# Mutating a minibinder against DNA topoisomerase IV

The target is DNA topoisomerase IV from Flavobacteriaceae, possibly a single domain of it: MNKIFIAITCFLILSCSGQKSCVDFRNGRFSLTSEVGTSFIERKENEQIETADGINYYADVEWINDCTYLLKNHRNHDKLIDKEEIGHIYKVEILQIFKDSIKIRTTANYTDFVVESTLQILE

The starting design is a 70-residue minibinder: EEFVRRLPAPPSPIAGITAEEIKARVEAGLLEELSPEEVAGIKVIKATPLDEDVTVLRDEDGRFQFAVRR

The two are predicted to dock like this:
């Protein structure tokens, strides 16, 4: 085996060790801590579960581009449609990715609130 | 005097909001004030003061409400 095979192998290894990007967060576990407590989030490609104070809250997830997803069709801890959230769509944009956290911006279709949060990445 | 305002918000949208932002929304008339009957129906499981005027209430359905002092 000659020097050419070693160089090709090193290039392939280096190309596999890229930085995290938005698509790496389509699935994962996160936490969000604020003055109201800590929420835990488990997101799988098309569903998200938020848990706070022992209560689960469910939503459908729709990715509209690599860095932006919608939360909709919210269901309470009994998995019943949350009537207060019918027609509400939350748009979440990943703004920045850090080693152990992501900064997000959340907006909704029924209010002019803009909320920025930092999610801690759990594994 | 306190009154309760509803934000139909799962934990993520609420977690970044501040007492100053809540008070500004109340002053602008942007938050729905709940009737006494609606307030009596809230089953609060946790109350977290943000400042002397604003308390965040967590109800048993997982919603956040705001008790705001007038």
């Amino acid at each position: 085996m000659n020097k050419i095979f070693i160089a090709i192998t090193c290039f392939l290894i280096l190309s596999c060790s890229g930085q995290k990007s938005c698509v790496d967060f389509r699935n994962g576990r996160f936490s969000l801590t604020s003055e109201v407590g800590t929420s835990f989030i488990e997101r799988k490609e098309n569903e998200q579960i938020e848990t706070a104070d022992g209560i689960n809250y469910y939503a459908d997830v729709e990715w509209i581009n690599d860095c932006t997803y919608l939360l909709k069709n919210h269901r309470n801890h009994d998995k019943l449609i949350d009537k207060e959230e019918i027609g509400h769509i939350y748009k979440v944009e990943i703004l920045q990715i850090f080693k152990d956290s992501i900064k997000i911006r959340t907006t909704a279709n029924y209010t002019d609130f803009v909320v920025e949060s930092t999610l801690q990445i759990l594994e | 005097e306190e009154f309760v305002r509803r934000l139909p918000a799962p934990p993520s949208p609420i977690a970044g909001i501040t007492a100053e932002e809540i008070k500004a929304r109340v002053e602008a008339g942007l938050l729905e004030e709940l009737s006494p009957e609606e307030v009596a129906g809230i089953k609060v499981i946790k109350a977290t003061p943000l400042d002397e005027d604003v308390t965040v209430l967590r109800d048993e359905d997982g919603r956040f409400q705001f008790a705001v002092r007038r």

The site combines target strands bearing Glu50, Tyr57, Tyr90 and Thr106 with loops bearing Val36, Asp53, Asp82 and Phe113, and a helix bearing Glu84. All structures and binding effects described here are computed predictions, not experimental observations.

Each trial mutates the working design, the best so far, and is compared with it. Mutated positions always belong to the binder.

## Trial 1: V56L and F66Y

Predicted affinity decreases with V56L and F66Y. Beforehand, strand residue Val56 rests against target Val36, while Phe66 has no lasting target contact. The variant cannot be placed reliably, so contacts offer no explanation, and neither mutation can be singled out.

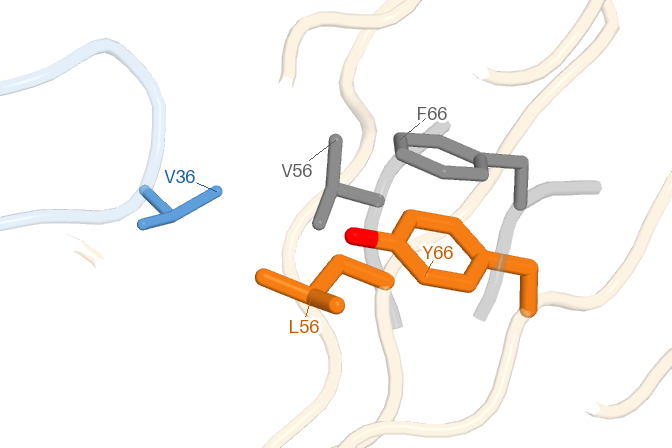
V56L and F66Y near target Val36, with old side chains in gray, new ones in orange and target residues in blue. Each close-up shows one of several predicted models, with close polar atoms joined by dashes; the text counts only contacts that most of the models share.

## Trial 2: S12N and F64W

Combining S12N with F64W leaves predicted affinity about the same. In the first helix, Asn12 keeps serine's backbone hydrogen bond to target Glu50, trades the other bond for one to Ser39, and touches Leu32. Trp64 meets target Val36 as phenylalanine did. The gains and losses may cancel, and the starting design stays.

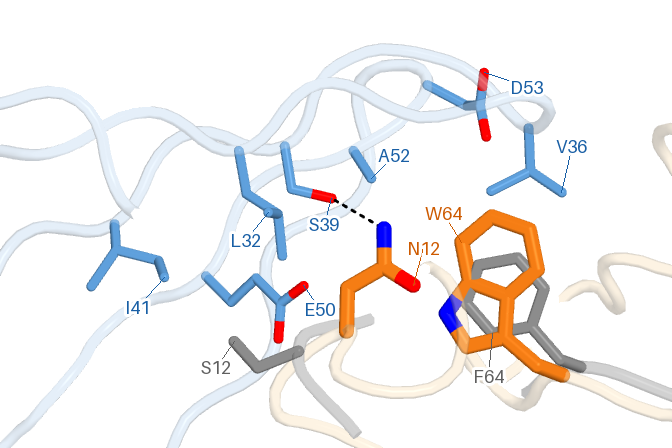
S12N and F64W with target Leu32, Val36, Ser39 and Glu50.

## Trial 3: P13M

P13M brings a large increase in predicted affinity. Pro13, in the first helix, touches target Tyr90 and Thr106. Methionine keeps both and extends to Phe113 and Val115, so its long, flexible side chain probably fills hydrophobic space that proline cannot reach. Binder Pro11 and Gly62 also engage target Tyr57. Met13 joins the working design.

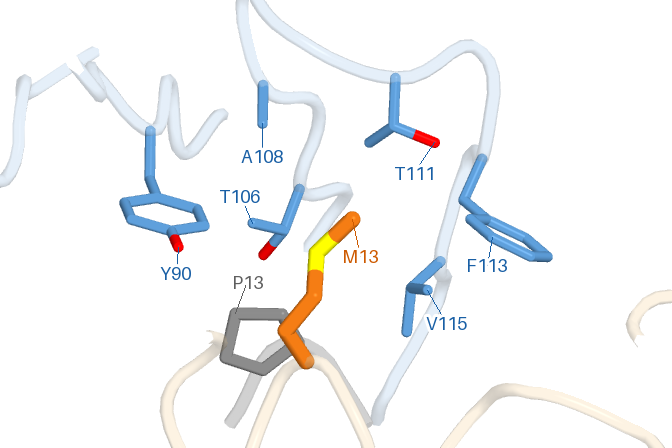
P13M among target Tyr90, Thr106, Phe113 and Val115.

## Trial 4: A9K and R58S

With A9K and R58S, predicted affinity decreases. Loop residue Ala9 only grazes the target, whereas Lys9 meets Tyr57 and Glu85 and forms a salt bridge with Asp82. However, Ser58 gives up arginine's salt bridge to target Asp53 and hydrogen bonds to Tyr57 and the Ala52 backbone. That loss may outweigh the lysine's gains.

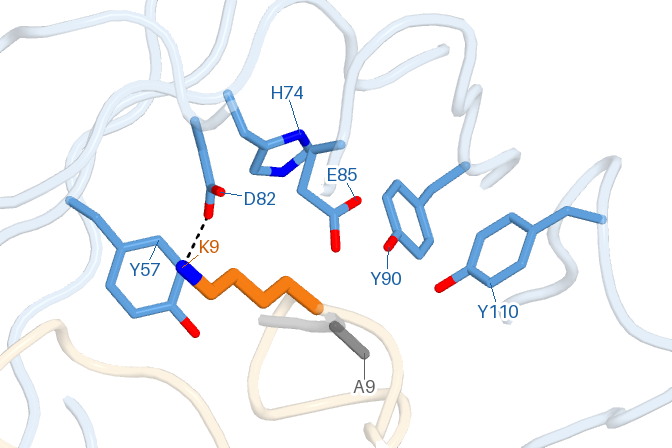
A9K near target Tyr57, Asp82 and Glu85.

## Trial 5: E60P and D61N

Predicted affinity falls sharply for E60P with D61N. Neither original loop residue offers much direct contact, with Glu60 just brushing target Ile55. The variant's position on the target is uncertain. Restricting the backbone with proline or removing two negative charges might disturb the loop, but this is conjecture.

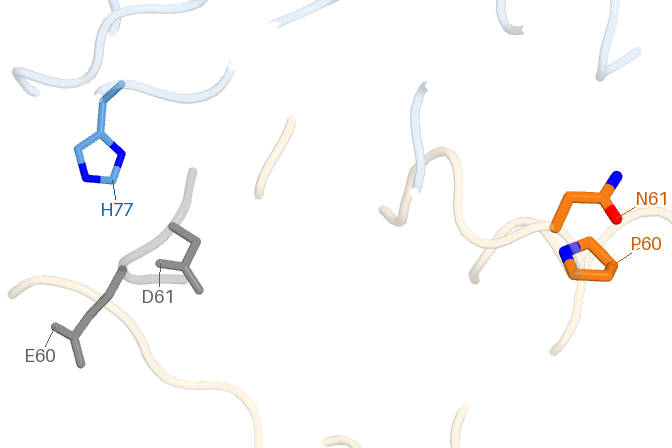
E60P and D61N near target His77, with the variant laid onto the earlier design's pose.

## Trial 6: E60L

E60L alone also causes a large decrease in predicted affinity. Leu60 makes no lasting target contact, the binder shifts, and its Lys46 loses both the salt bridge to target Asp53 and the hydrogen bond to the Val36 backbone. Both trials at position 60 suggest that glutamate helps maintain the binding arrangement indirectly.

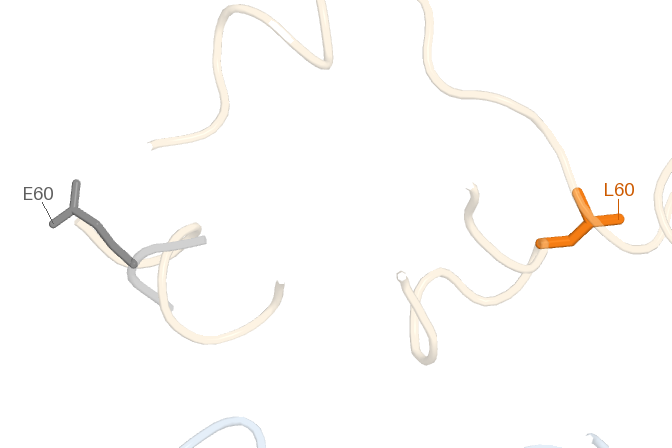
E60L, with the old binder laid onto the new pose and no target residue close enough to draw.

## Trial 7: S12Q

Predicted affinity increases with S12Q. Glutamine retains the backbone hydrogen bond to target Glu50 and replaces serine's other bond with bonds to Gln48 and Thr106, while lying against Leu32 and Ile104. One methylene longer than asparagine, it appears to reach polar partners that the shorter amide misses. Gln12 is carried forward.

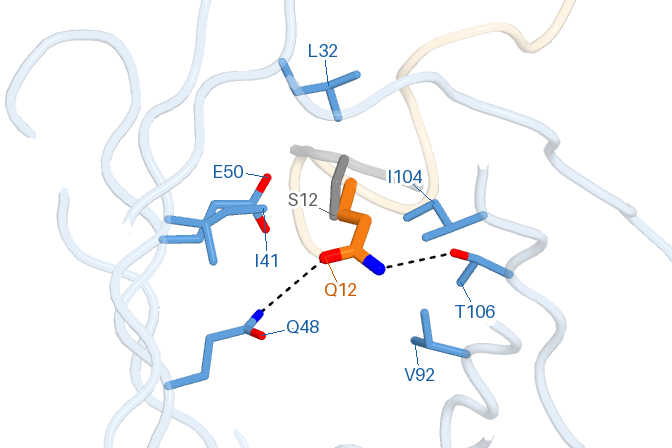
S12Q with target Leu32, Gln48, Glu50, Ile104 and Thr106.

## Trial 8: I17V and F64A

The pair I17V and F64A decreases predicted affinity greatly. Loop residue Ile17 touches target Phe113 and Val115, but the shorter valine reaches only Phe113. Ala64 loses phenylalanine's faint contact with target Tyr57. Thinner hydrophobic packing is a plausible cause, although the two effects cannot be separated.

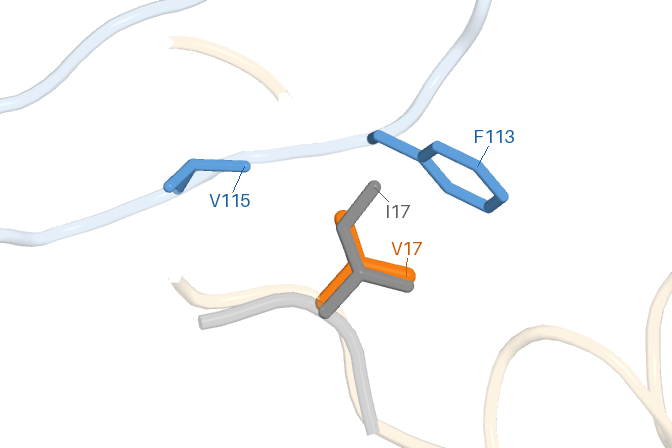
I17V beside target Phe113 and Val115.

## Trial 9: F3Y

F3Y produces a steep drop in predicted affinity. Neither ring at this first-strand position stays in contact with the target. Elsewhere, binder Pro11 and Arg58 lose their hold on target Tyr57, but the contacts do not reveal how an added hydroxyl would cause this.

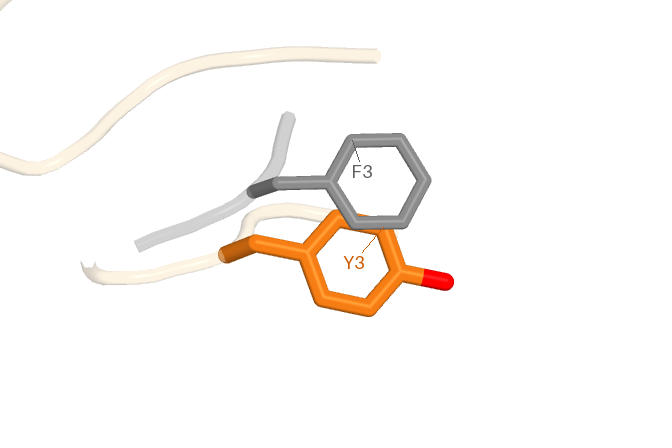
F3Y, with no target residue close enough to draw.

## Trial 10: L50F and D59E

Predicted affinity is much lower with L50F and D59E. Strand residue Phe50 adds target Val36 to leucine's contact with Glu35, while Glu59, like aspartate, only skims Ile55. Meanwhile, binder Ala9, Pro10 and Pro11 lose contact with target Tyr90, His74 and Tyr57, respectively, which may cost more than the ring gains.

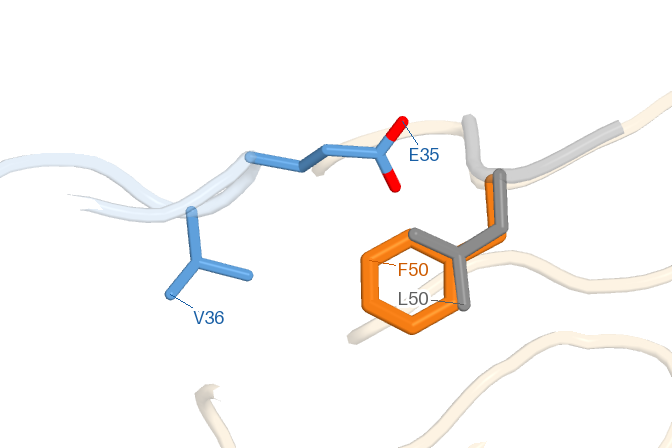
L50F next to target Glu35 and Val36.

## Trial 11: V44I

V44I decreases predicted affinity substantially. This loop position has no persistent target contact with either side chain, yet binder residues 9 to 11 lose the same contacts as in the previous trial. The extra bulk may act through the binder's own fold, though the link is unexplained.

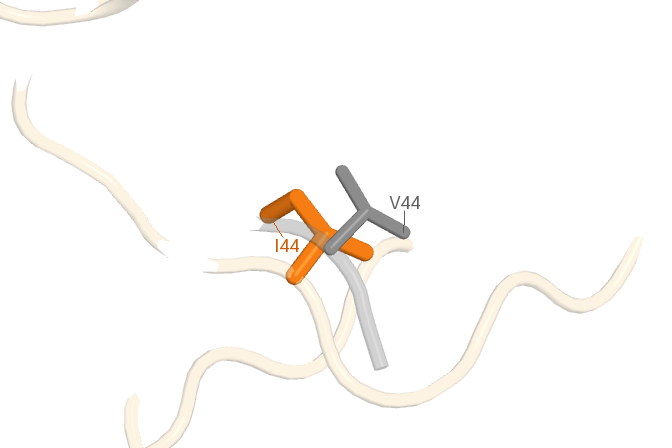
V44I, with no target residue near enough to show.

## Trial 12: R5Y and V56L

Together, R5Y and V56L increase predicted affinity. Position 5 stays clear of the target, and Leu56 meets target Val36 as valine did. Binder Phe64 gains contact with target Tyr57, while Gln12 trades Leu32 and Ile104 for closer packing with Glu50. No single contact explains the improvement, and both mutations are kept. Since Leu56 is acceptable here, the first trial's decrease may reflect F66Y or the earlier sequence context.

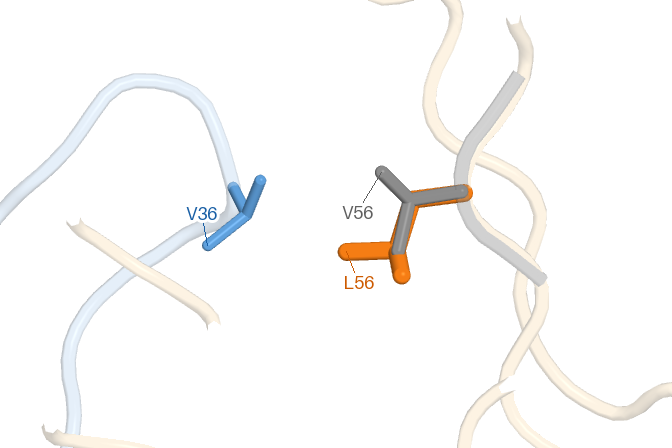
V56L against target Val36.

## Trial 13: P11K

A large decrease in predicted affinity follows P11K. At the start of the first helix, Pro11 nestles against target Glu50, Ala52 and Tyr57. Lysine touches Ser39 and Glu50, making a backbone hydrogen bond to the latter, but leaves Ala52 and Tyr57. Binder Leu7 and Pro8 also lose contacts, suggesting that the rigid ring positions this whole segment.

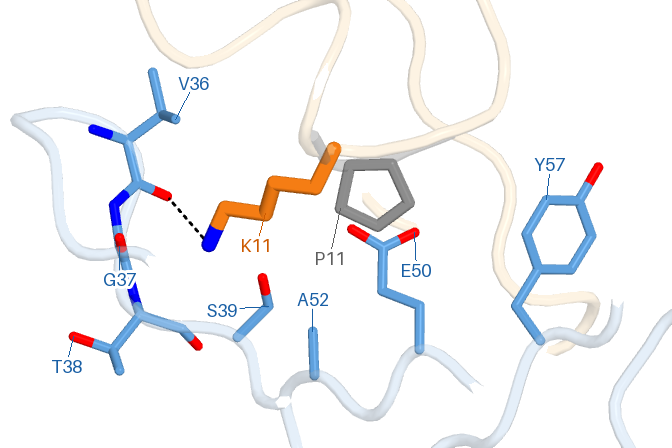
P11K near target Ser39, Glu50, Ala52 and Tyr57.

## Trial 14: P10F and G62F

Predicted affinity goes down with P10F and G62F, even though both rings find new partners. Phe10 adds target Leu71 to proline's contacts with His74 and Tyr90. Phe62 keeps glycine's backbone hydrogen bond to target Tyr57 and lies against Ile55, Tyr57 and His77. Proline and glycine have distinctive backbone preferences, so replacing them may introduce strain.

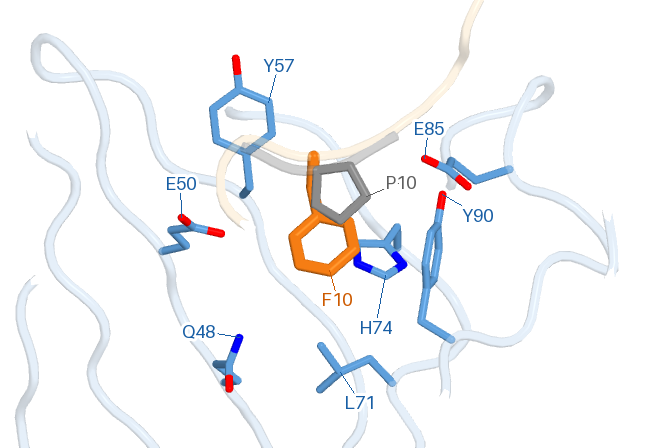
P10F among target Leu71, His74 and Tyr90.

## Trial 15: R6Y and A9T

R6Y with A9T lowers predicted affinity markedly. In the first strand, Tyr6 still touches target Glu84 but exchanges arginine's salt bridge to it for a hydrogen bond to Asp82. Thr9 loosens alanine's contact with target Tyr90, perhaps because a branched side chain fits this loop poorly. Either mutation could be responsible.

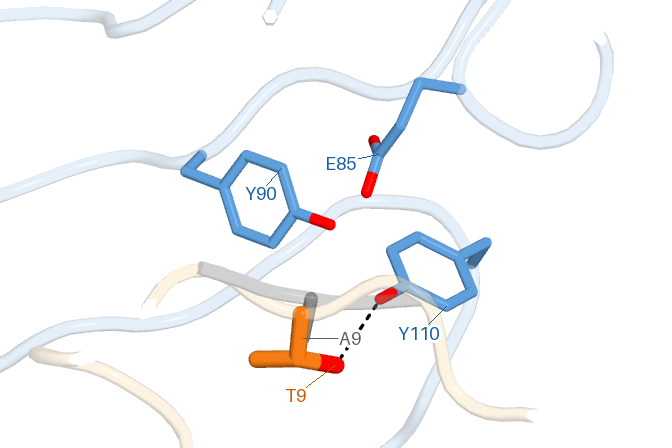
A9T near target Glu85, Tyr90 and Tyr110.

## Trial 16: R6Q and F64S

Predicted affinity increases with R6Q and F64S, although both remove contacts. Gln6 abandons the salt bridge to target Glu84 and only brushes Asp82, while Ser64 loses phenylalanine's contact with Tyr57. The backbone hydrogen bond to target Tyr110 passes from binder Pro8 to Ala9, but the gain remains largely unexplained.

Both mutations enter the working design. The result suggests that losing the Arg6 bridge or the Phe64 ring is not, by itself, the reason for the earlier decreases.

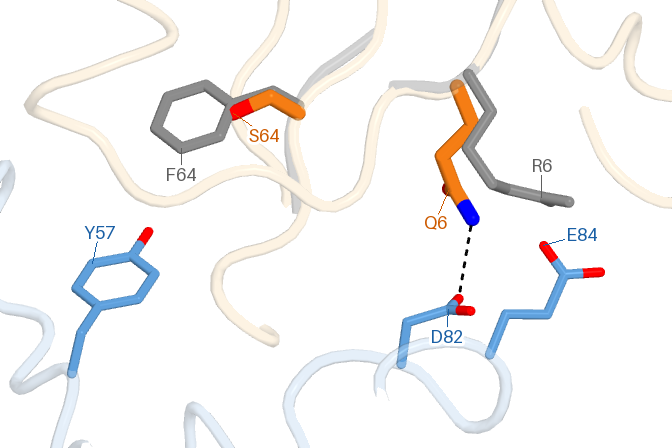
R6Q and F64S with target Tyr57, Asp82 and Glu84.

## Trial 17: R63E

R63E sends predicted affinity steeply down. Strand residue Arg63 lies against target Ile81 and Asp82. Glutamate loses these contacts and brings a negative charge close to Glu84, making repulsion from this acidic patch a likely cause. The backbone hydrogen bond from binder Ala9 to target Tyr110 also disappears.

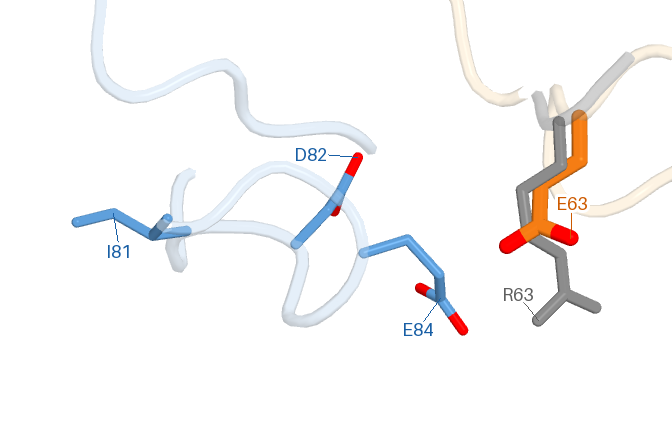
R63E facing target Ile81, Asp82 and Glu84.

## Trial 18: F3Y

On the current working design, F3Y leaves predicted affinity essentially unchanged and is not adopted. Again, neither ring has a lasting target contact. The large decrease in trial 9 therefore seems to depend on the surrounding sequence.

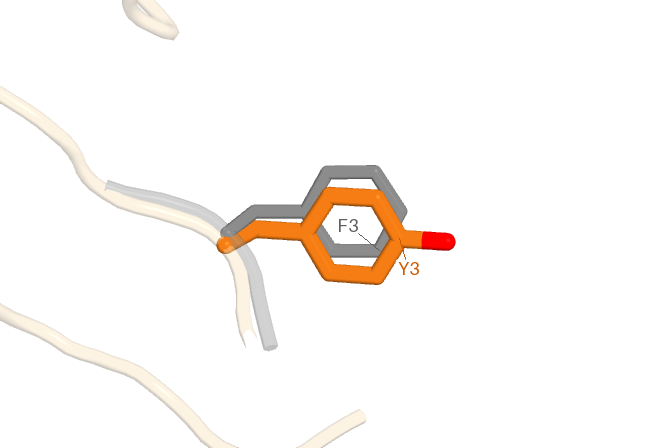
F3Y in the later design, again with no target residue close enough to draw.

## The final design

The best design comes from trial 16 and carries R5Y, R6Q, S12Q, P13M, V56L and F64S. Its predicted affinity is far higher than the starting design's, and its interface is modelled with confidence.

Final sequence: EEFVYQLPAPPQMIAGITAEEIKARVEAGLLEELSPEEVAGIKVIKATPLDEDVTLLRDEDGRSQFAVRR

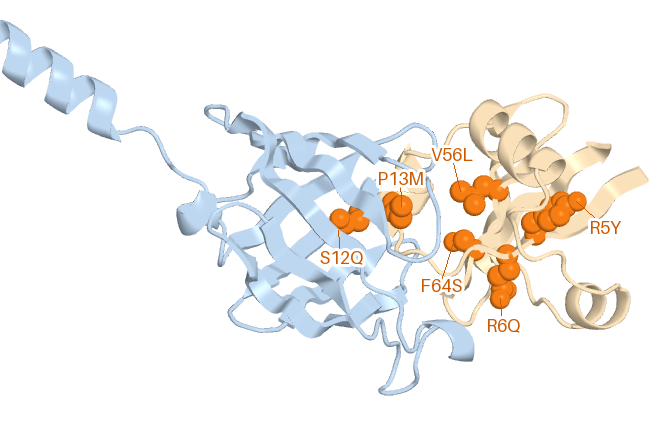
The final complex, with the target in pale blue, the binder in pale orange and side chains that differ from the start as orange spheres.

## What this target wants from a binder

The predictions favor an interface centered on binder positions 8 to 13. Position 13 suits a long hydrophobic side chain, with methionine spanning target Tyr90, Thr106, Phe113 and Val115. Position 12 suits an amide long enough to reach target Gln48 and Thr106. Proline is preferred at 11, against target Ala52 and Tyr57. The best design also keeps Pro8, a small Ala9 and Pro10 along target Tyr90.

Around this center, the favored design surrounds target Phe113 with nonpolar Leu7, Ile17, Ile22 and Leu31, and covers Val36 with Thr48 and Leu56. Basic side chains meet the target's acidic loops: Arg25 pairs with Asp112, Lys46 and Arg58 pair with Asp53, and Arg63 lies beside Asp82. Gly62 supplies a backbone hydrogen bond to target Tyr57.

The predictions argue against an acid at position 63, lysine at 11, and replacing Glu60 with leucine or enlarging Val44, even though the last two positions hardly meet the target. Added bulk is no guarantee of higher predicted affinity, since the variants with phenylalanine at 10 and 62, or at 50, gain local contacts yet fare worse overall.